Designing a minibinder against a DUF1476 domain-containing protein

The target, a DUF1476 domain-containing protein from Methylobacteriaceae: MAYIDLNEMTRPEAVLADYDTRHGVTARRNMLVGLWAAECLGLSGVEAEDYAWSVHFADLQHPGVDDVVAKIAADFSTRGVAMKERSIREQLRELERRAELQIAAGLHRF

The starting design, a 78-residue helical minibinder: SEAEELEEAVKILIFLMRETVREFGKEKGIEVMEEGIKVIEKNVKNPKLRRALIRYVRRKFARIVLEVEAEEEEEEAQ

A model of the two together, with the target as the first chain:
Amino acid sequence: MAYIDLNEMTRPEAVLADYDTRHGVTARRNMLVGLWAAECLGLSGVEAEDYAWSVHFADLQHPGVDDVVAKIAADFSTRGVAMKERSIREQLRELERRAELQIAAGLHRF
Amino acid sequence: SEAEELEEAVKILIFLMRETVREFGKEKGIEVMEEGIKVIEKNVKNPKLRRALIRYVRRKFARIVLEVEAEEEEEEAQ
């Protein structure tokens, strides 16, 4: 029997198919960076999906990306993940570009 | 912080919804969900955050119900 890939069970398509993430670059970026951070934290499946939502909720607190970066950095520190804040910001910028491309190409799923 | 308190409260709500559906069934779970949504509506001032949280809670509840029903069908088949 083939292994069920836990990243496939996270079902990023389900998280990314939500109305806000399908049509909004910022919301989609937040889900993408949240799933990336969840992987770094060793989360998978539903736990990774829930983590990605928590990142999006953090972003909605204030304008700008500082709340997202601060949340991920704090969670990494709590779990002993060695990653500099600058690296988190670089990843956020990369995933924002990816979110832009995905929305422009219509790569959302229903 | 306020963000951390909100995150914890939502986790507690999800836990209560799941345990209530398991122990008392879907209709009692709906009551717990709706009460949690009322608390979100009353206390979350940011309208984008409020809407996102309510949608998240409703989606989690629907998933919980399906998971519990699957668990119960599996147990009955044994």
């Amino acid at each position: 029997m083939a292994y069920i890939d836990l990243n496939e069970m996270t079902r990023p398509e389900a998280v990314l198919a939500d109305y806000d993430t399908r049509h909004g670059v910022t919301a989609r970026r937040n889900m993408l960076v949240g799933l990336w951070a969840a992987e770094c934290l060793g989360l998978s499946g539903v736990e990774a999906e829930d983590y990605a939502w928590s990142v999006h909720f953090a972003d909605l607190q204030h304008p700008g990306v500082d709340d997202v970066v601060a949340k991920i950095a704090a969670d990494f520190s709590t779990r002993g993940v060695a990653m500099k804040e600058r690296s988190i910001r670089e990843q956020l910028r990369e995933l924002e570009r990816r979110a832009e491309l995905q929305i422009a190409a219509g790569l959302h799923r229903f | 912080s306020e963000a951390e308190e909100l995150e914890e409260a939502v986790k507690i709500l999800i836990f209560l919804m799941r345990e209530t559906v398991r122990e008392f069934g879907k209709e009692k779970g709906i009551e717990v969900m709706e009460e949690g949504i009322k608390v979100i509506e009353k206390n979350v001032k940011n309208p984008k955050l409020r809407r996102a949280l309510i949608r998240y809670v409703r989606r989690k509840f629907a998933r919980i119900v399906l998971e519990v029903e699957a668990e119960e069908e599996e147990e009955e088949a044994q």

The site was largely helical and drew on two stretches of the target. One ran from I4 to Y19, by way of L6, M9, P12 and V15. The other ran from V46 to Q61 and included the acidic E49 and D50, the aromatic W53 and F57, and L60. Every structure and binding outcome here was predicted by computer, and none was measured. The starting design could not be placed on the target with confidence, and each round modified the best design up to that point, called the working design.

Round 1. The binder received L53M and R55A, both in its third helix. With no reliable starting pose, neither old residue had contacts to describe. In this variant, predicted recognition of the target was better, and it became the working design. M53 lay against target F57, and A55 against target Y19. A flexible methionine may have fitted the ring better, or removing a long, charged arginine may have let the helix approach, but the two effects could not be separated.

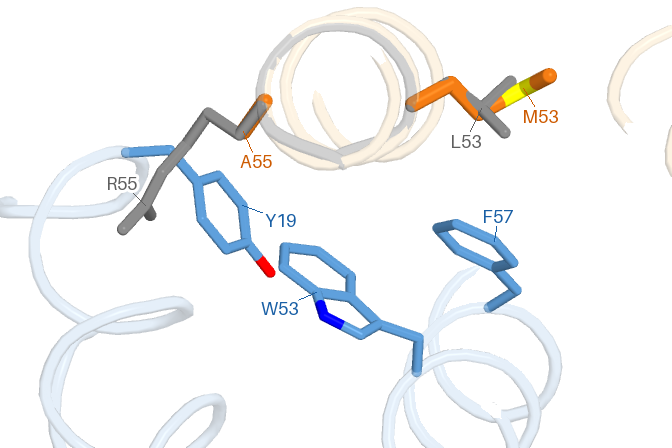
Binder substitutions R55A and L53M near target Y19, W53 and F57, with old side chains in gray, new ones in orange and target residues in blue. Each close-up shows one of several predicted models, with close polar atoms joined by dashes; a bond that most other predictions lack is treated as absent in the text.

Round 2. K26I in the binder's second helix was paired with Y56E in its third. K26 had no lasting contact, whereas Y56 hydrogen-bonded to target D50 and rested against target W53 and F57. When the pair was introduced, predicted binding was greatly weakened, and the working design was kept. The variant had no dependable pose. A glutamate would give up the aromatic packing and bring negative charge toward D50, making Y56E the likelier cause.

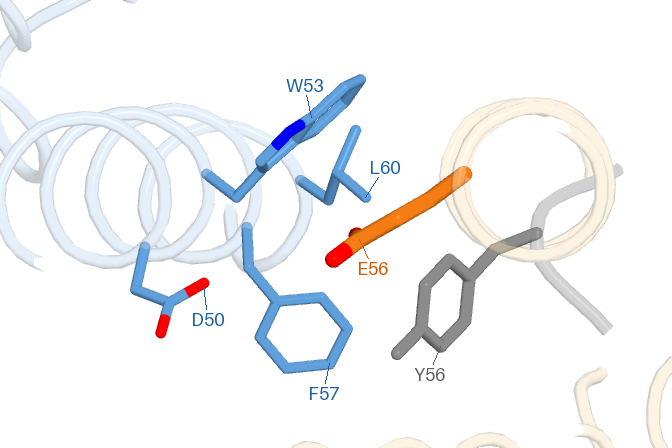
Binder substitution Y56E with target D50, W53, F57 and L60.

Round 3. L49F and R63P both altered the binder's third helix. L49 had touched target F57 and L60, while R63 had met target V46 and formed a salt bridge with target E49. Once they were introduced, the modelled interaction weakened sharply, and both were discarded. The binder's placement became uncertain. Proline would remove the salt bridge and disrupt the helical backbone, though the bulkier phenylalanine might also have contributed.

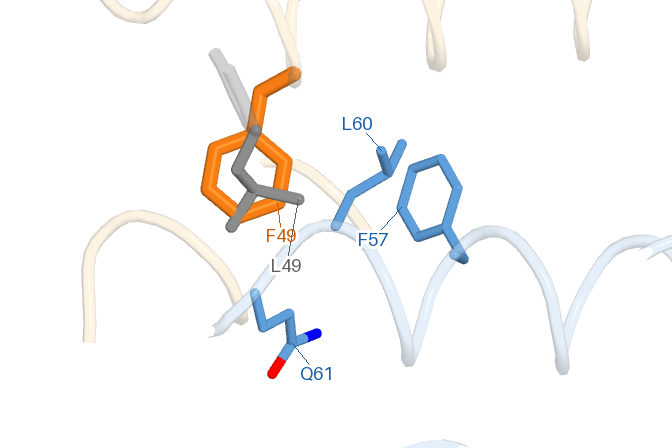
Binder substitution L49F with target F57, L60 and Q61.

Round 4. A3Y enlarged a residue in the binder's first helix that had only grazed target Q61. The variant looked, by prediction, like neither a better nor a worse binder than the working design, and it was not adopted. The tyrosine reached target F57 and Q61, and the pose shifted. The added contact may have been offset by the adjustment needed to house the ring.

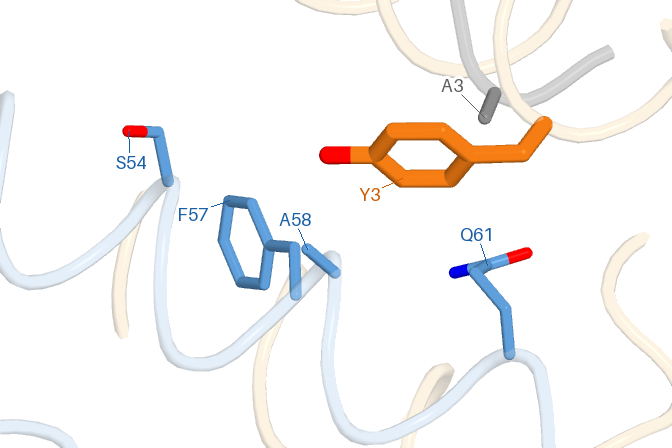
Binder substitution A3Y with target S54, F57, A58 and Q61.

Round 5. A3Q was combined with N46R. Binder A3 had brushed target Q61, and N46, in the loop before the third helix, had hydrogen-bonded to the backbone of target L60. Under these substitutions the computed interface became weaker, so neither was retained. No reliable pose emerged. Arginine may have been too long to reproduce the asparagine's backbone bond, although an effect of the glutamine could not be excluded.

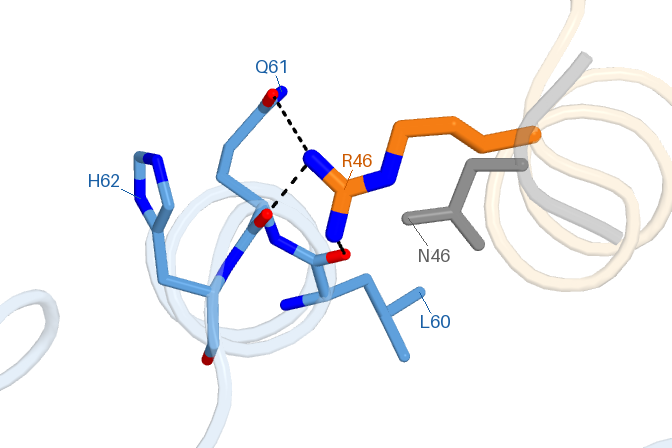
Binder substitution N46R with target L60, Q61 and H62.

Round 6. V39A shortened a residue in the binder's second helix with no consistent target contact, and Y56F took the hydroxyl from the tyrosine that met target D50, W53 and F57. The pair was predicted to leave the binder less able to bind, and was dropped. The variant could not be positioned reliably. Since phenylalanine keeps the ring, the result suggested a role for the hydrogen bond to D50, but V39A could also have loosened the binder's own fold.

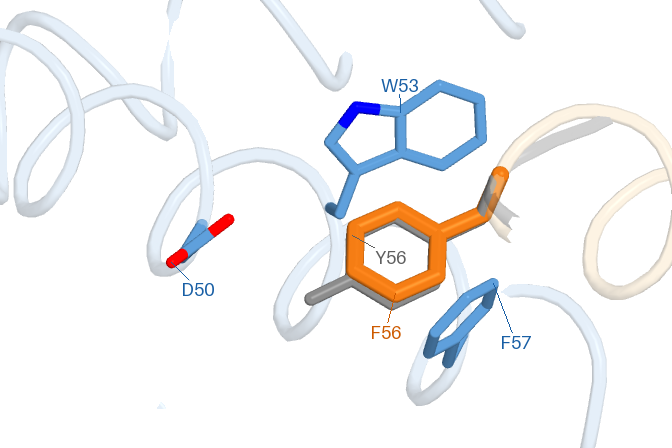
Binder substitution Y56F with target D50, W53 and F57.

Round 7. A52T and A55R enlarged two alanines a turn apart on the binder's third helix. Both had lain against target Y19, and A52 also against target F57. In this variant, predicted recognition was far poorer, and the alanines stayed. There was no trustworthy pose, just as in the starting design, which also carried R55. This face of the helix probably needed small side chains to sit close to Y19, though either substitution could have been responsible.

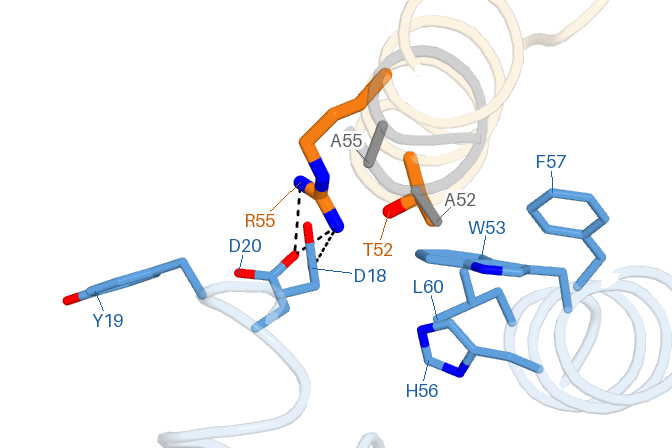
Binder substitutions A52T and A55R with target residues including Y19, W53 and F57.

Round 8. L49A trimmed the binder leucine that touched target F57 and L60, and R59Q replaced a third-helix arginine that leaned on target V15. When these entered the working design, predicted binding was weakened, and they were not carried forward. The model gave no clear arrangement for the complex. Lost hydrophobic contact at binder position 49 was a plausible reason, with the glutamine's share unknown.

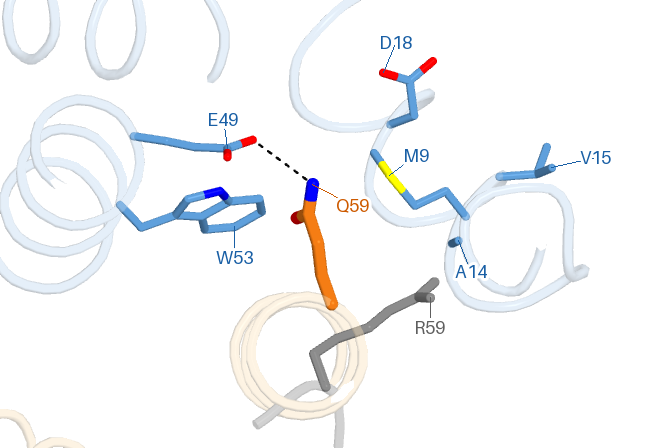
Binder substitution R59Q with target residues including V15, E49 and W53.

Round 9. K48W and L49R changed neighbours near the start of the binder's third helix. K48 had made glancing contact with target L60, and L49 had sat against both that leucine and target F57. Once the pair was introduced, the computed interaction weakened greatly, and the working design stood. No convincing pose remained. Arginine would put a charge against a nonpolar patch, and the large tryptophan may have added crowding.

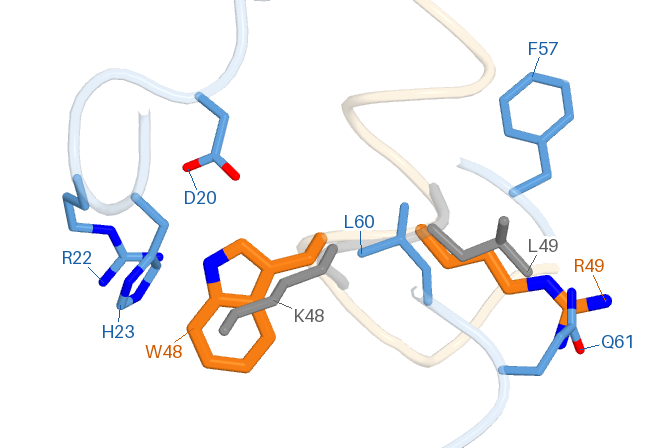
Binder substitutions L49R and K48W with target residues including H23, F57 and L60.

Round 10. N46H replaced the binder's loop asparagine, which bonded to the backbone of target L60, and L66D replaced a third-helix leucine with no regular target partner. In the prediction, this looked like a worse binder than the working design, and it was set aside. Its position on the target was unresolved. Histidine may have missed the hydrogen-bond geometry, or aspartate, a poor helix former, may have unsettled the third helix.

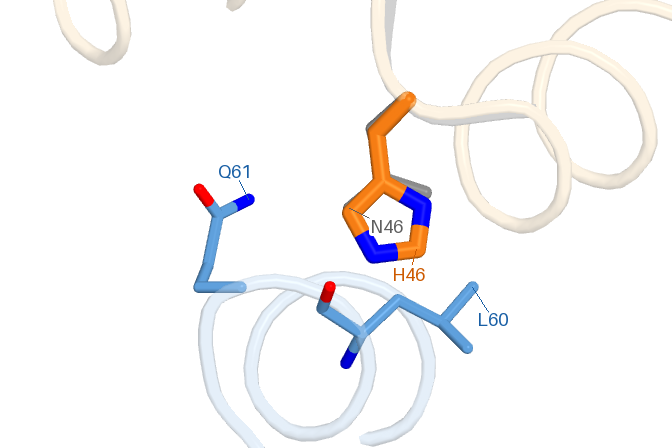
Binder substitution N46H with target L60 and Q61.

Round 11. L49K alone changed the binder leucine lying against target F57 and L60. Under this substitution the predicted interface became weaker, and the leucine was retained. The pose was again uncertain, but here the loss could be assigned to one position. A charged lysine presumably suited those hydrophobic partners poorly, which agreed with the three paired substitutions that had also removed this leucine.

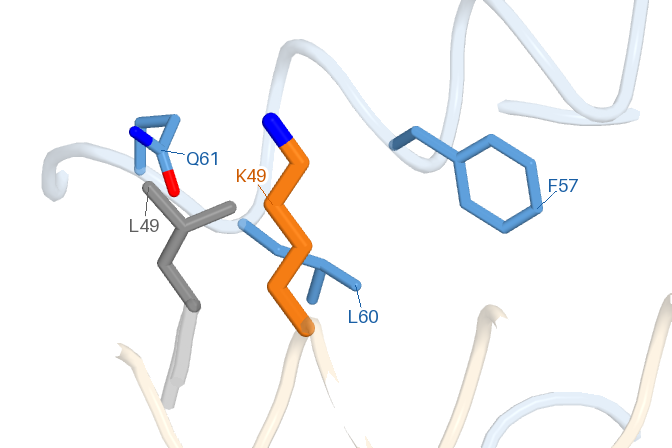
Binder substitution L49K with target F57, L60 and Q61.

Round 12. R51Y put an aromatic ring on the binder's third helix, where the arginine had held no persistent contact with the target. The variant was expected to be less able to bind, and it was not kept. It lacked a well-defined pose, and the contacts did not explain the loss.

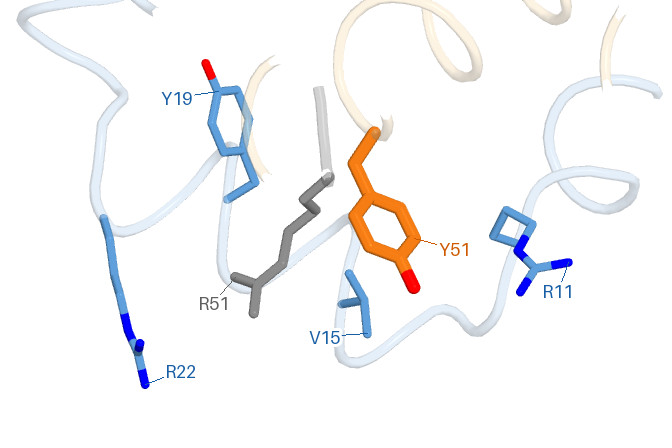
Binder substitution R51Y with target R11, V15, Y19 and R22.

Round 13. I30F in the binder's second helix came with R59L in its third. I30 had no stable target contact, and R59 had touched target V15. In this variant, predicted recognition was far better, and it became the working design. F30 met target L6 and M9, while L59 settled against target P12 and W53. Elsewhere, binder E7 gained contact with target F57, binder K26 reached target L6, and binder R51 hydrogen-bonded to the backbone of target D18. Broader hydrophobic packing across both stretches of the site probably helped, although this round isolated neither substitution.

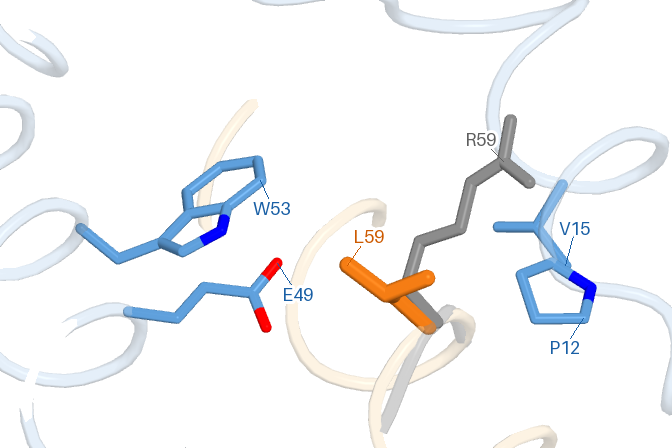
Binder substitution R59L with target P12, V15, E49 and W53.

Round 14. E27L changed a residue in the binder's second helix that now touched target L6, and A52K changed the alanine against target Y19 and F57. When both were introduced, modelled binding was severely weakened, and neither was kept. The binder no longer had a credible placement. A long, charged lysine probably could not fit beside the two rings, consistent with round 7, but E27L was never tested separately.

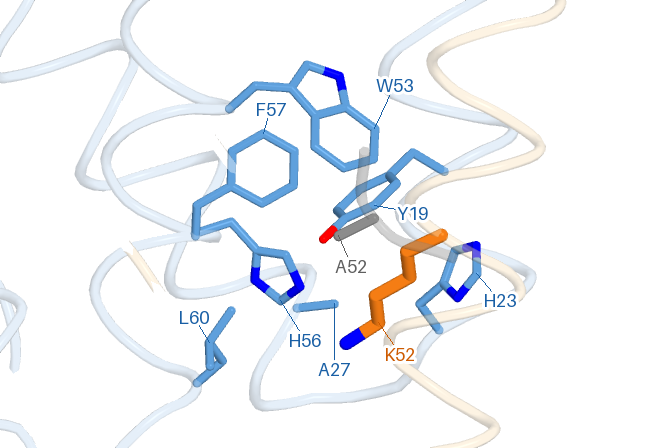
Binder substitution A52K with target residues including Y19, W53 and F57.

Round 15. Y56H put a smaller ring in place of the binder tyrosine that hydrogen-bonded to target D50 and lay on target W53 and F57. Once it was introduced, the predicted interaction weakened greatly, so the tyrosine stayed. Histidine still touched both aromatics but lost the bond to D50. Binder E7 also lost contact with target F57, and binder K48 with target L60. Ring contact alone seemed insufficient, and, as Y56F had hinted, the reach of the tyrosine hydroxyl probably mattered.

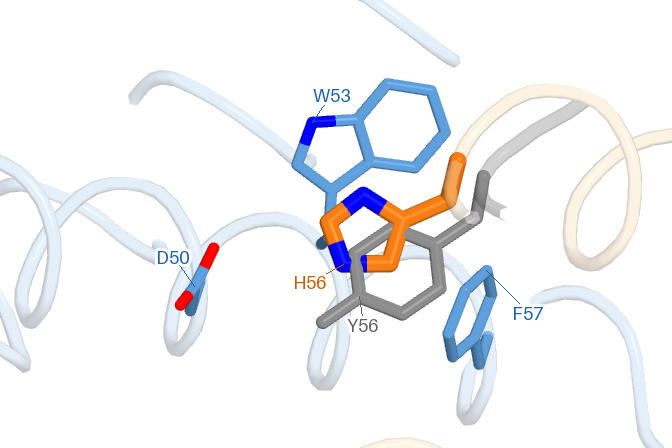
Binder substitution Y56H with target D50, W53 and F57.

Round 16. L59H replaced the binder leucine seated against target P12 and W53. As modelled, the variant looked like a much worse binder than the working design, and it was rejected. The histidine touched target V15 instead, as arginine once had. Binder K48 lost target L60, and binder R51 lost both its backbone bond to target D18 and its contact with target Y19. The surface formed by P12 and W53 appeared to prefer an aliphatic side chain to a polar one.

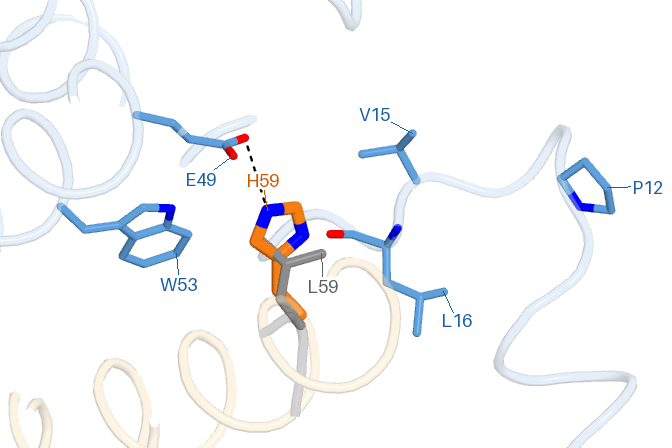
Binder substitution L59H with target P12, V15, L16, E49 and W53.

Round 17. A3L lengthened the alanine in the binder's first helix that just reached target Q61. Under this substitution the computed interface became stronger, and the variant became the working design. L3 lay against target F57 and Q61. Tyrosine had reached the same pair without benefit, so leucine may have supplied the contact in a more easily accommodated shape, though the two were tried in different working designs.

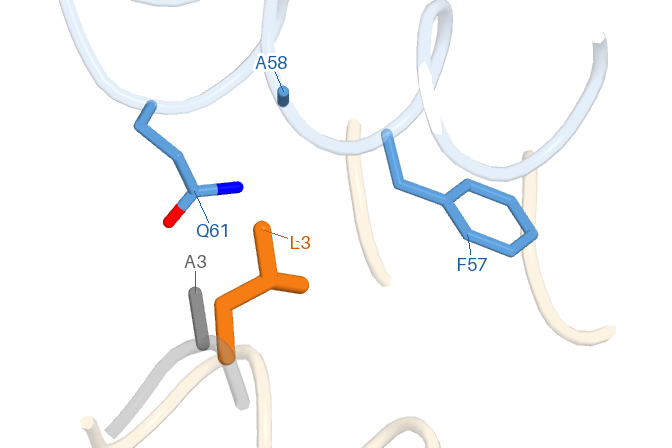
Binder substitution A3L with target F57, A58 and Q61.

Round 18. F30V reduced the side chain on the binder's second helix that covered target I4, L6 and M9. It was predicted to leave the binder about as able to bind as before, and the working design kept F30. Valine touched only M9, so the ring's additional contacts seemed to count for little. Together with round 16, this suggested that R59L had supplied much of the gain in round 13.

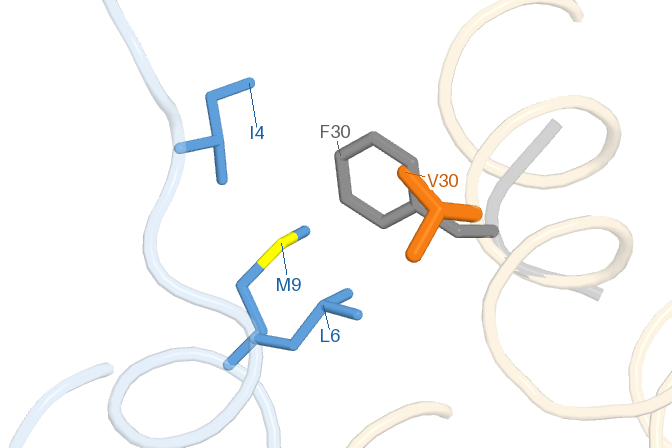
Binder substitution F30V with target I4, L6 and M9.

The best design overall came from round 17. It carried A3L, I30F, L53M, R55A and R59L, and was predicted to bind far better than the starting design, with a confidently modelled interface.

Its sequence: SELEELEEAVKILIFLMRETVREFGKEKGFEVMEEGIKVIEKNVKNPKLRRAMIAYVRLKFARIVLEVEAEEEEEEAQ

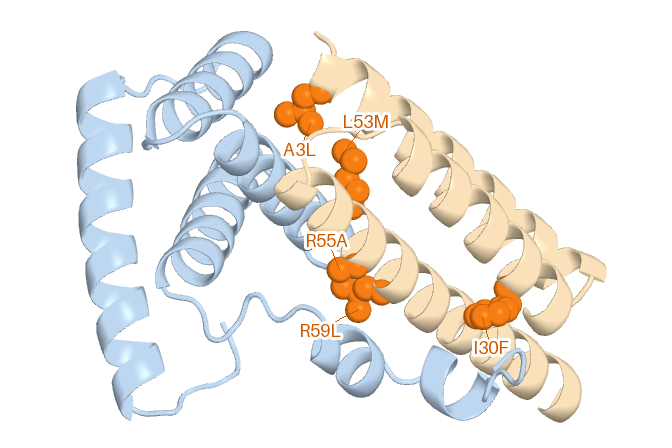
The whole final complex, with the target in pale blue, the binder in pale orange and side chains that differ from the start as orange spheres.

For this target, the predictions favored a binder whose third helix laid a mostly nonpolar face across target P12, Y19, W53 and F57. Single substitutions gave the clearest evidence at three binder positions: leucine at 49 against target F57, leucine at 59 against target P12, L16 and W53, and tyrosine at 56, whose ring met target W53 and F57 while it hydrogen-bonded to target D50. Alanines at binder positions 52 and 55, facing target Y19, and methionine at 53, facing target F57, were also favored, though only on the evidence of paired changes.

Around that core, the predictions preferred leucine at binder position 3 and accepted either phenylalanine or valine at 30. Polar contacts completed the modelled interface, with binder N46 bonding to the backbone of target L60, and binder K60 and R63 forming salt bridges with target D50 and E49, respectively. None of these three binder residues was changed alone.

The predictions argued against lysine at binder position 49, histidine at 56 or 59 and, for unclear reasons, tyrosine at 51. More tentatively, they disfavored bulk at 52 and 55, an acid facing target D50, replacement of the loop asparagine and proline within the third helix. Overall, they favored close hydrophobic fit with the polar contacts preserved, and a larger side chain did not necessarily help by touching more of the target.